A phenylalanine on a loop of ribosome-binding factor A, from Oscillospiraceae, is the landmark of this site, which also takes in neighbouring strands and helices. Its partner here is an 82-residue minibinder. All structures and binding effects described come from computation rather than measurement.

Target sequence: MASTKIERLNEDIKRELISIVSQMKDPRLDCFLTIMRVETAPDLTNAKVHISVLEGDQACEDAIKALKKGQGFIRGELSKRLHIKRSPEFTFVKDEGAAYAQKINEILRNINKNDN

Starting binder: SILKLLAQPAQAELLFSGDKEKFQEFVKNVAFKQMPKEEIIKMLKVPLIQEFLKQQFIAQGYSEKEAEEMVKNMIKWIEEIQ

A model of the two together, with the target as the first chain:
């Protein structure tokens, strides 16, 4: 409970980032993007955001580039929503924790076949 | 895609309000034309896909608890379609 201040901030940032990213129009963000976790530095100056994209590694790298390009918009929106004077700087990275790659690829292949 | 179709605001409202019959009718008449029931269920049982759907509902303004329940309803109600 005493250590929950950073954990609560991470949860709040994650929730707002989900909403903010959904508003962004960059075509590279038109993908099945999931925010896996947020890790804010203890001094609150920086935060790491772990991203997973179902379409695979290339789409994830493209989405990360779009998020990085949009950092000013993201930070501005976050400051307004959380009522803080300064948002942390975000580093968006591919989530390395999931061991679903093979099964997810099979499911996505079937989805893409049906869509095509 | 089928995931974006299932998570549209109209379908989210049915999942939130508990309107099982209208949701099932949508799935039968629209979603099943794009993908068989068994493939949809297989996809929806993948945890990463469930998390993606939850975050789509959160983006639409639902709470995390509401979004979790909506995903559970989606899976359950689709499984119950004959």
């Amino acid at each position: 409970m005493a250590s929950t201040k950073i954990e609560r901030l991470n949860e709040d940032i994650k929730r707002e980032l989900i909403s903010i990213v959904s508003q962004m129009k960059d075509p590279r963000l038109d993908c099945f993007l999931t925010i896996m976790r947020v890790e804010t530095a203890p001094d609150l100056t920086n935060a790491k955001v772990h991203i997973s994209v179902l379409e695979g590694d290339q789409a994830c790298e493209d989405a990360i580039k779009a998020l990085k390009k949009g950092q000013g918009f993201i930070r501005g929106e976050l400051s307004k929503r959380l009522h803080i004077k300064r948002s942390p700087e975000f580093t968006f990275v591919k989530d390395e924790g999931a061991a679903y790659a093979q099964k997810i690829n099979e499911i996505l292949r079937n989805i893409n076949k049906n869509d095509n | 895609s089928i995931l974006k179709l299932l998570a549209q605001p109209a379908q989210a409202e049915l999942l939130f309000s508990g309107d099982k019959e209208k949701f099932q009718e949508f799935v039968k008449n629209v979603a099943f034309k794009q993908m068989p029931k068994e493939e949809i269920i297989k996809m929806l049982k993948v945890p990463l896909i469930q998390e993606f759907l939850k975050q789509q509902f959160i983006a639409q303004g639902y709470s995390e608890k509401e979004a979790e329940e909506m995903v559970k309803n989606m899976i359950k109600w689709i499984e119950e379609i004959q």

At the outset, binder Ser1, Leu3, Lys4 and Phe52 gather around that residue, target Phe32. The binder's fifth helix lies across the target's strands, where Leu48 and Ile49 meet target Leu54, Glu51 forms a salt bridge with target Lys14, and Gln55 hydrogen-bonds to the backbone of target Ile35. Each variant is made from the current lead, initially this design.

## Variant 1

For S1Y+P36Q, predicted affinity is sharply down. In the lead, binder Ser1 rests on target Phe32 and binder Pro36 grazes target Asn114. The variant cannot be placed reliably, so contacts cannot show which swap does the harm.

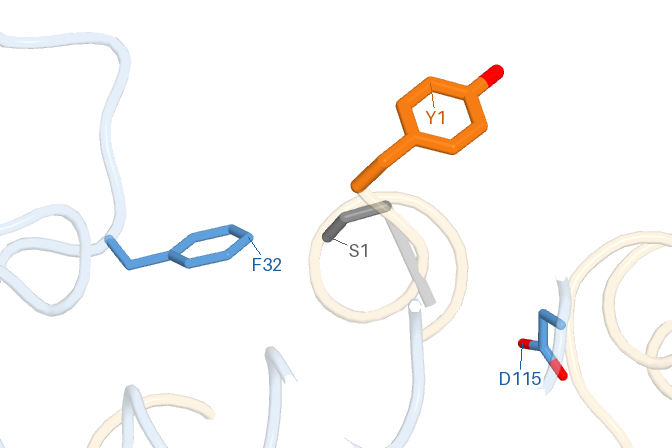
S1Y near target Phe32 and Asp115, with the old side chain gray, the new one orange and target residues blue. Throughout, dashed lines are the polar contacts of just the one model drawn; only those that persist from model to model count as bonds in the text.

## Variant 2

If P36V+F52L is built in, the target is expected to find a far looser partner. The swaps remove a loop proline and the binder ring that lies against target Phe32. No dependable pose emerges, and their effects cannot be separated here.

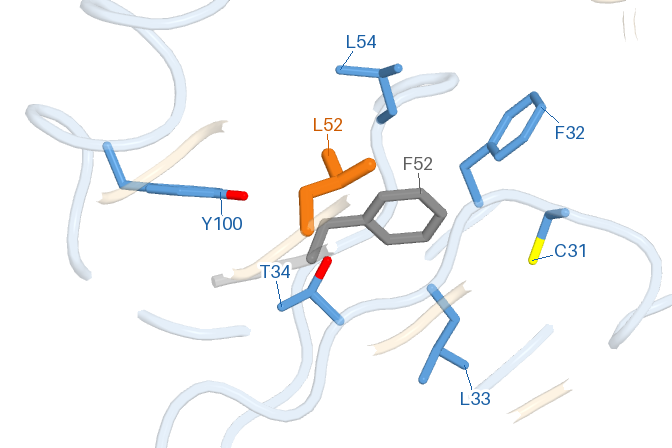
F52L among target Phe32, Leu33, Thr34 and Leu54.

## Variant 3

The computed verdict on M35W+E51R is a large loss. In the lead, binder Met35 touches target Ile111 and binder Glu51 pairs with target Lys14. Arginine would plausibly repel that lysine, but the variant's position is uncertain and the bulky tryptophan may contribute.

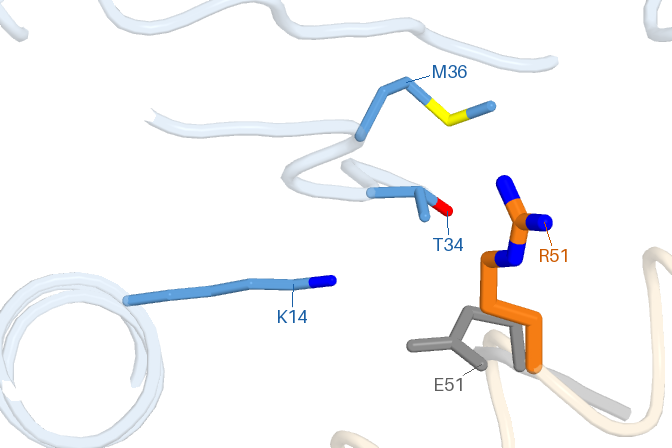
E51R beside target Lys14, Thr34 and Met36.

## Variant 4

Once L48V+Q55N is in the sequence, predicted affinity is much higher, and this becomes the current lead. Binder Val48 keeps target Met36 and Leu54 while giving up Thr34 and Ile104. Binder Asn55 preserves the packing against target Ile18 and Thr34 and the hydrogen bond to Ile35, and binder Glu51 gains target Met36. Each side chain is one carbon shorter, which may seat the helix better, though neither swap can be credited alone.

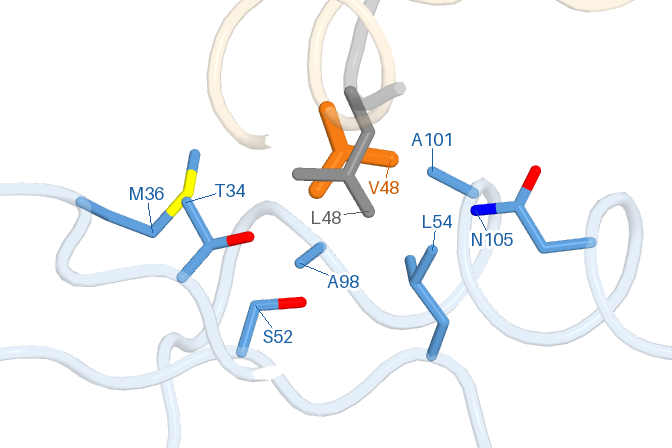
L48V among target Thr34, Met36, Leu54 and Ala101.

## Variant 5

The binder carrying L3I+Q56M falls far below the current lead in modelled binding. Binder Leu3 only brushes target Leu54, whereas Ile3 settles against target Phe32. Binder Met56 loses glutamine's faint contact with target Leu33. These small changes do not explain so large a drop.

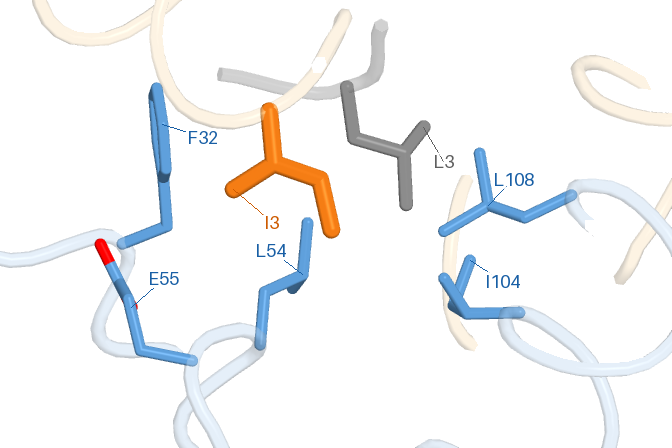
L3I near target Phe32 and Leu54, with the old binder laid onto the new pose.

## Variant 6

With L3D+A59L, predicted affinity is down. Binder Leu59 reaches target Ile18, Ser19 and Ser22, where alanine makes scant contact, and binder Asp3 meets target Phe32. The pose shifts: binder Leu6 gains target Phe32 and binder Glu64 pairs with target Lys14, but binder Ile49 leaves target Leu54. That loss, or a charge beside an aromatic ring, may outweigh the additions.

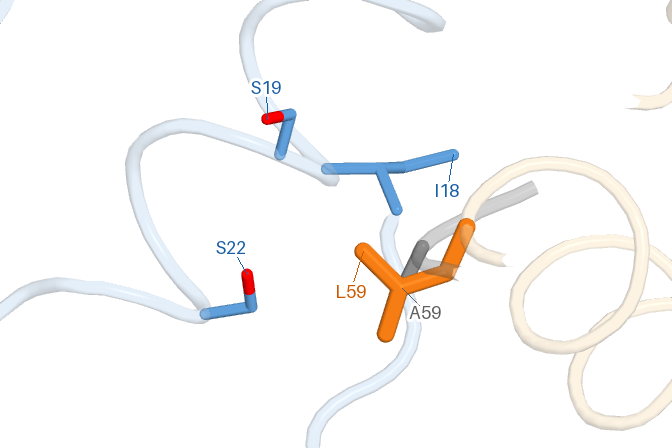
A59L beside target Ile18, Ser19 and Ser22.

## Variant 7

If F52L is introduced alone, the binder is predicted to be a much looser partner. No reliable pose remains. Leucine is still hydrophobic, so the result suggests that the contact with target Phe32 depends on a broad, flat ring.

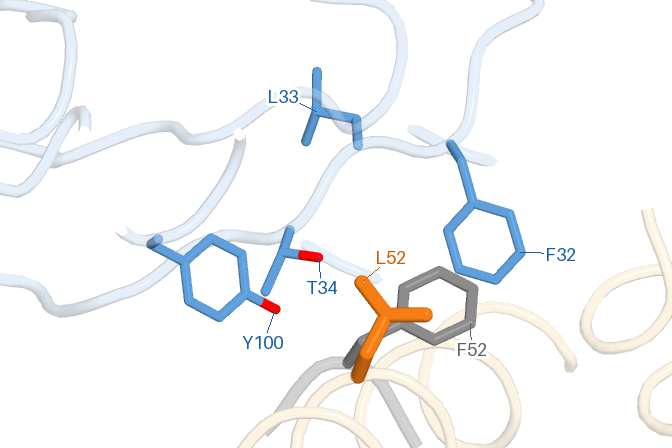
F52L near target Phe32, Leu33 and Thr34.

## Variant 8

For N55L, the modelled verdict is a heavy loss. Leucine is close to asparagine in size, but its side chain cannot hydrogen-bond to the backbone of target Ile35. That is a likely cause, although the variant has no trustworthy pose to inspect.

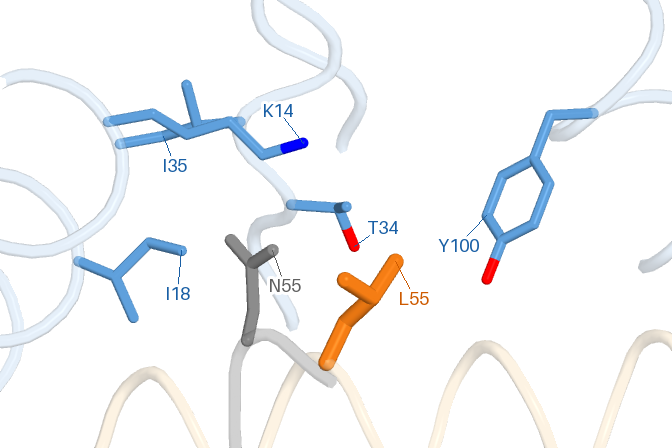
N55L near target Ile18, Thr34 and Ile35.

## Variant 9

With Q34M+I58V in place, expected affinity is much lower. Binder residue 34 trades a glancing contact with target Asp115 for one with Asn114. Binder Val58 retains target Arg15 and Ile18, and binder Pro47 gains target Tyr100. The contacts leave the decline unexplained.

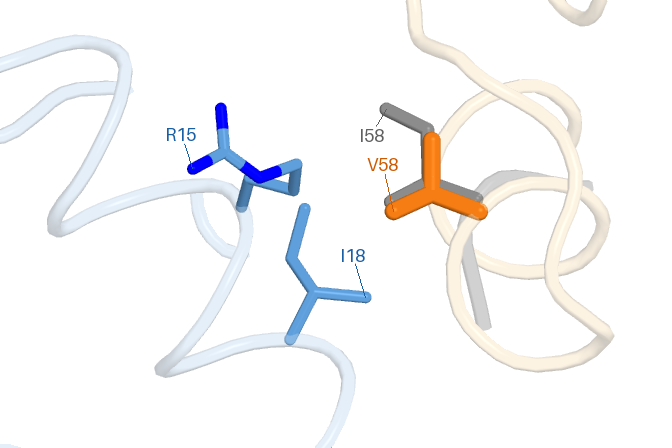
I58V beside target Arg15 and Ile18.

## Variant 10

The V48W binder greatly underperforms the current lead in predicted binding. Tryptophan keeps target Met36 and Leu54, adds Thr34, Ser52 and Ile104, and hydrogen-bonds to that serine. Yet neighbouring binder Ile49 loses target Leu54, suggesting that the large ring makes its contacts at the expense of the helix's fit.

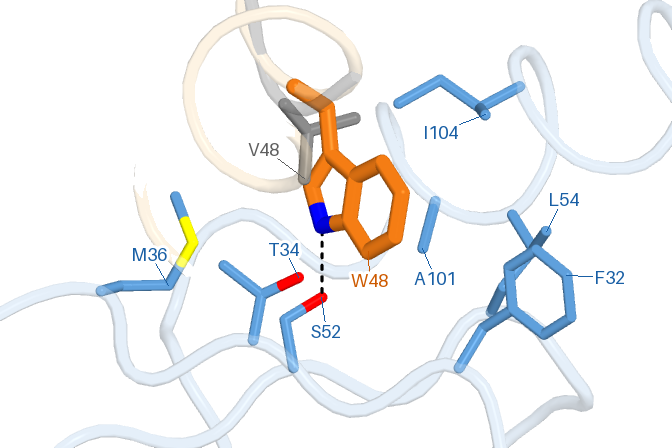
V48W among target Thr34, Met36, Ser52, Leu54 and Ile104.

## Variant 11

Q56R sends computed affinity steeply down. Binder Gln56 skims target Leu33, and arginine merely skims target Cys31 and Phe32. Binder Leu6 and Ile49 gain target Phe32 and Ile104 respectively, while binder Val48 loses target Leu54. Disturbed packing over the strands may be the cost.

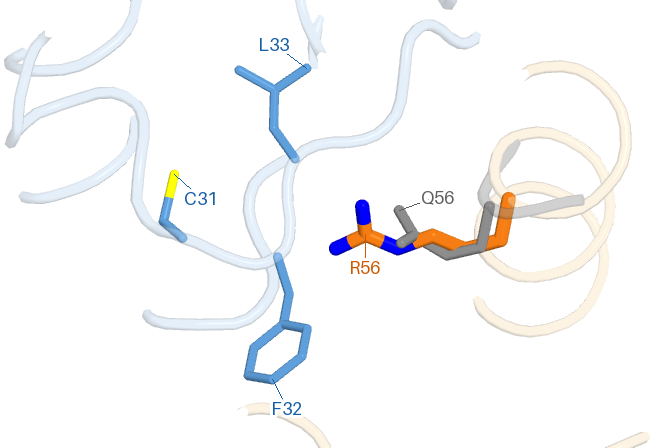
Q56R near target Cys31, Phe32 and Leu33.

## Variant 12

Given I58Y, the target is expected to hold the binder far more loosely. Binder Ile58 sits against target Arg15 and Ile18. Tyrosine may be too large for this helical surface, though no credible pose is available to confirm it.

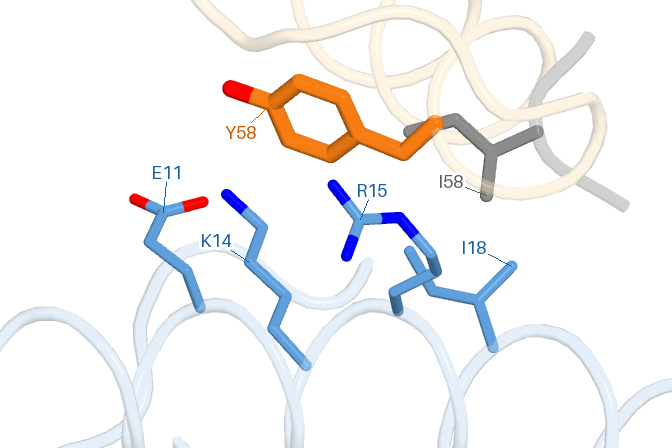
I58Y near target Glu11, Lys14, Arg15 and Ile18.

## Variant 13

The predicted verdict on E51D is a large loss. Binder Asp51 keeps target Met36 but loses Thr34 and the salt bridge to Lys14. The charge is unchanged, so the shortfall probably lies in reach: aspartate is one methylene shorter.

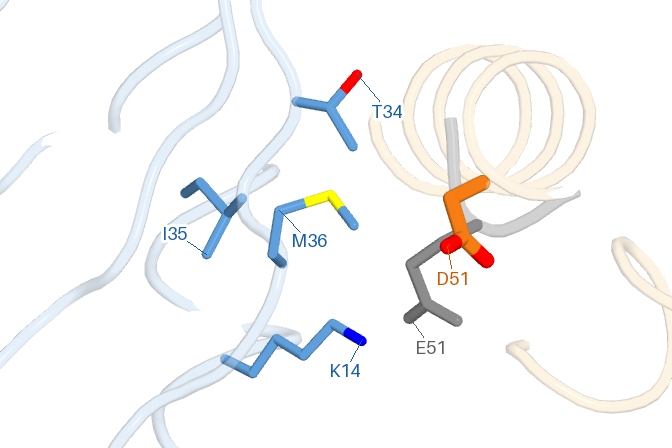
E51D beside target Lys14, Thr34 and Met36.

## Variant 14

Once F52W is present, modelled affinity is higher, and the swap joins L48V+Q55N in the current lead. Binder Trp52 lies against target Phe32, just as phenylalanine does. With no new partner involved, the broader indole ring may simply cover the same one better, consistent with leucine's poor showing here.

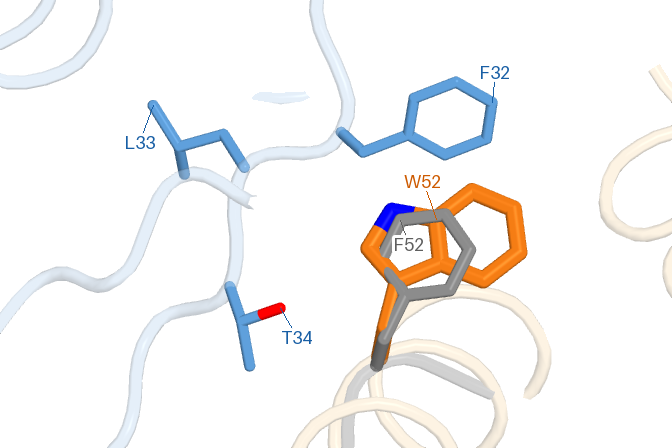
F52W beside target Phe32, Leu33 and Thr34.

## Variant 15

The binder bearing S1D+E39Q trails the current lead by far in computed binding. In the lead, the backbone of binder Ser1 hydrogen-bonds to target Asp115, whereas Asp1 rests on target Phe32. Binder residue 39 loses a marginal contact with target Ile111. Repulsion between the aspartates is plausible, but neither swap is tested alone.

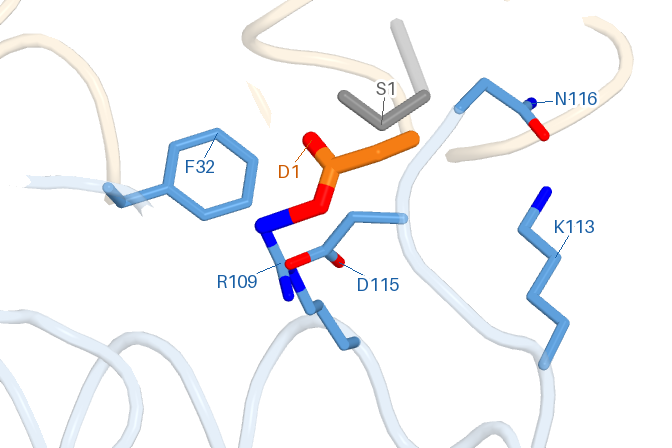
S1D near target Phe32, Lys113 and Asp115.

## Variant 16

For N55F, predicted affinity is far down. The variant has no well-defined pose. Phenylalanine adds bulk while removing the amide that bonds to target Ile35, and extra hydrophobic surface apparently cannot compensate.

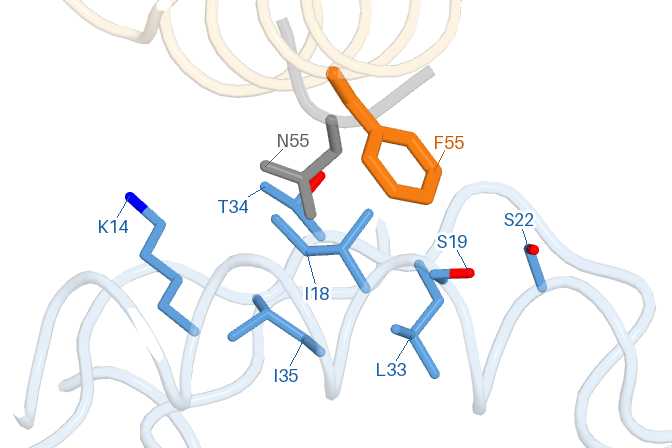
N55F near target Ile18, Thr34 and Ile35, with the variant laid onto the earlier design's pose.

## Variant 17

If N55A is made, the prediction is a much looser partner. The pose is again uncertain. Alanine is unlikely to crowd anything, so the missing hydrogen bond to target Ile35 is the simplest explanation shared with leucine and phenylalanine.

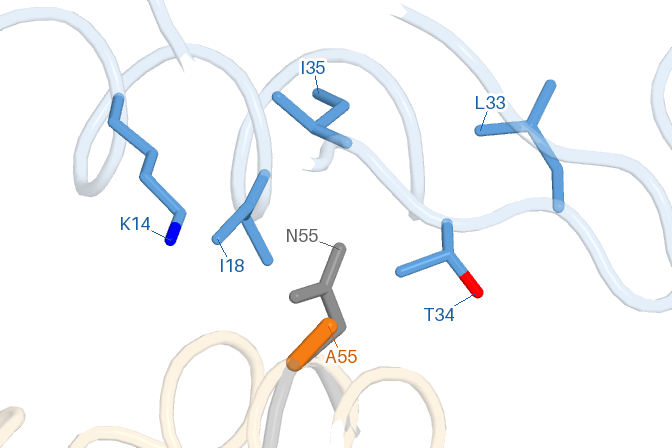
N55A near target Ile18, Thr34 and Ile35, with the variant superimposed on the earlier design's pose.

## Variant 18

On V48H, the computed verdict is a severe loss. Binder Val48 now contacts target Leu54 and Ala101, whereas histidine meets only target Met36. A larger, more polar ring seems ill suited to this nonpolar spot.

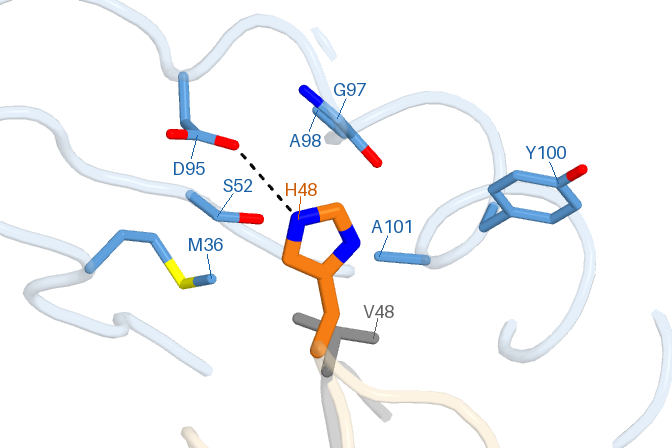
V48H among target Met36, Ser52, Tyr100 and Ala101.

## Variant 19

With L3K+K4Y in the sequence, expected affinity is far lower. Binder Leu3 and Lys4 both lean on target Phe32 in the lead. Moving the charge and adding a ring may disrupt that cluster, but the variant cannot be positioned with confidence, and the swaps' effects remain entangled.

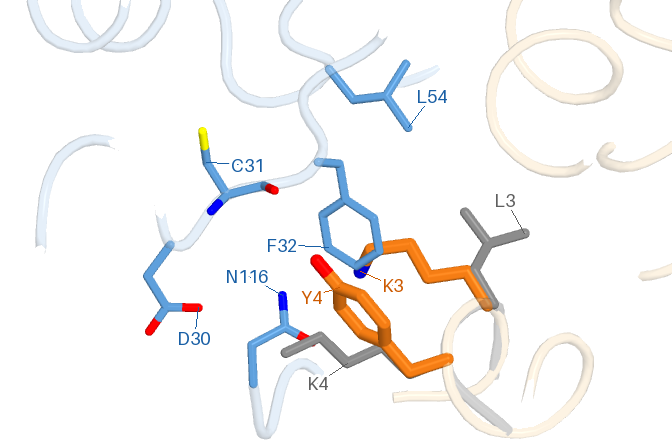
L3K+K4Y near target Asp30, Cys31 and Phe32, with the variant laid onto the earlier design's pose.

## What the site favors

The best design overall carries L48V+F52W+Q55N. It is predicted to bind far better than the start, with a confidently modelled interface.

Final binder: SILKLLAQPAQAELLFSGDKEKFQEFVKNVAFKQMPKEEIIKMLKVPVIQEWLKNQFIAQGYSEKEAEEMVKNMIKWIEEIQ

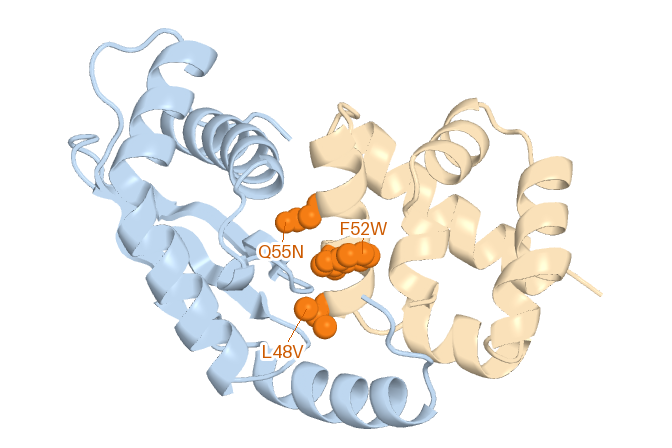
The whole final complex, with the target pale blue, the binder pale orange and the side chains of L48V+F52W+Q55N as orange spheres.

The predictions favor an interface carried by the binder's fifth helix. Position 52 does best with a large aromatic ring against target Phe32, which binder Leu3 and Lys4 also contact. Position 55 calls for an amide that bonds to the backbone of target Ile35, and position 51 for glutamate, long enough to reach target Lys14. Modestly sized aliphatic side chains suit the surrounding surface: binder Val48 and Ile49 on target Leu54, and binder Ile58 on target Arg15 and Ile18. Binder Met35, Met43 and Val46 extend the packing to target Ile111, Leu108 and Ile104.

The predictions disfavor rings at binder positions 48 and 58, leucine at 52, nonpolar residues at 55, a shortened acid at 51 and arginine at 56. They also argue against adding contacts at the price of the existing packing on target Leu54.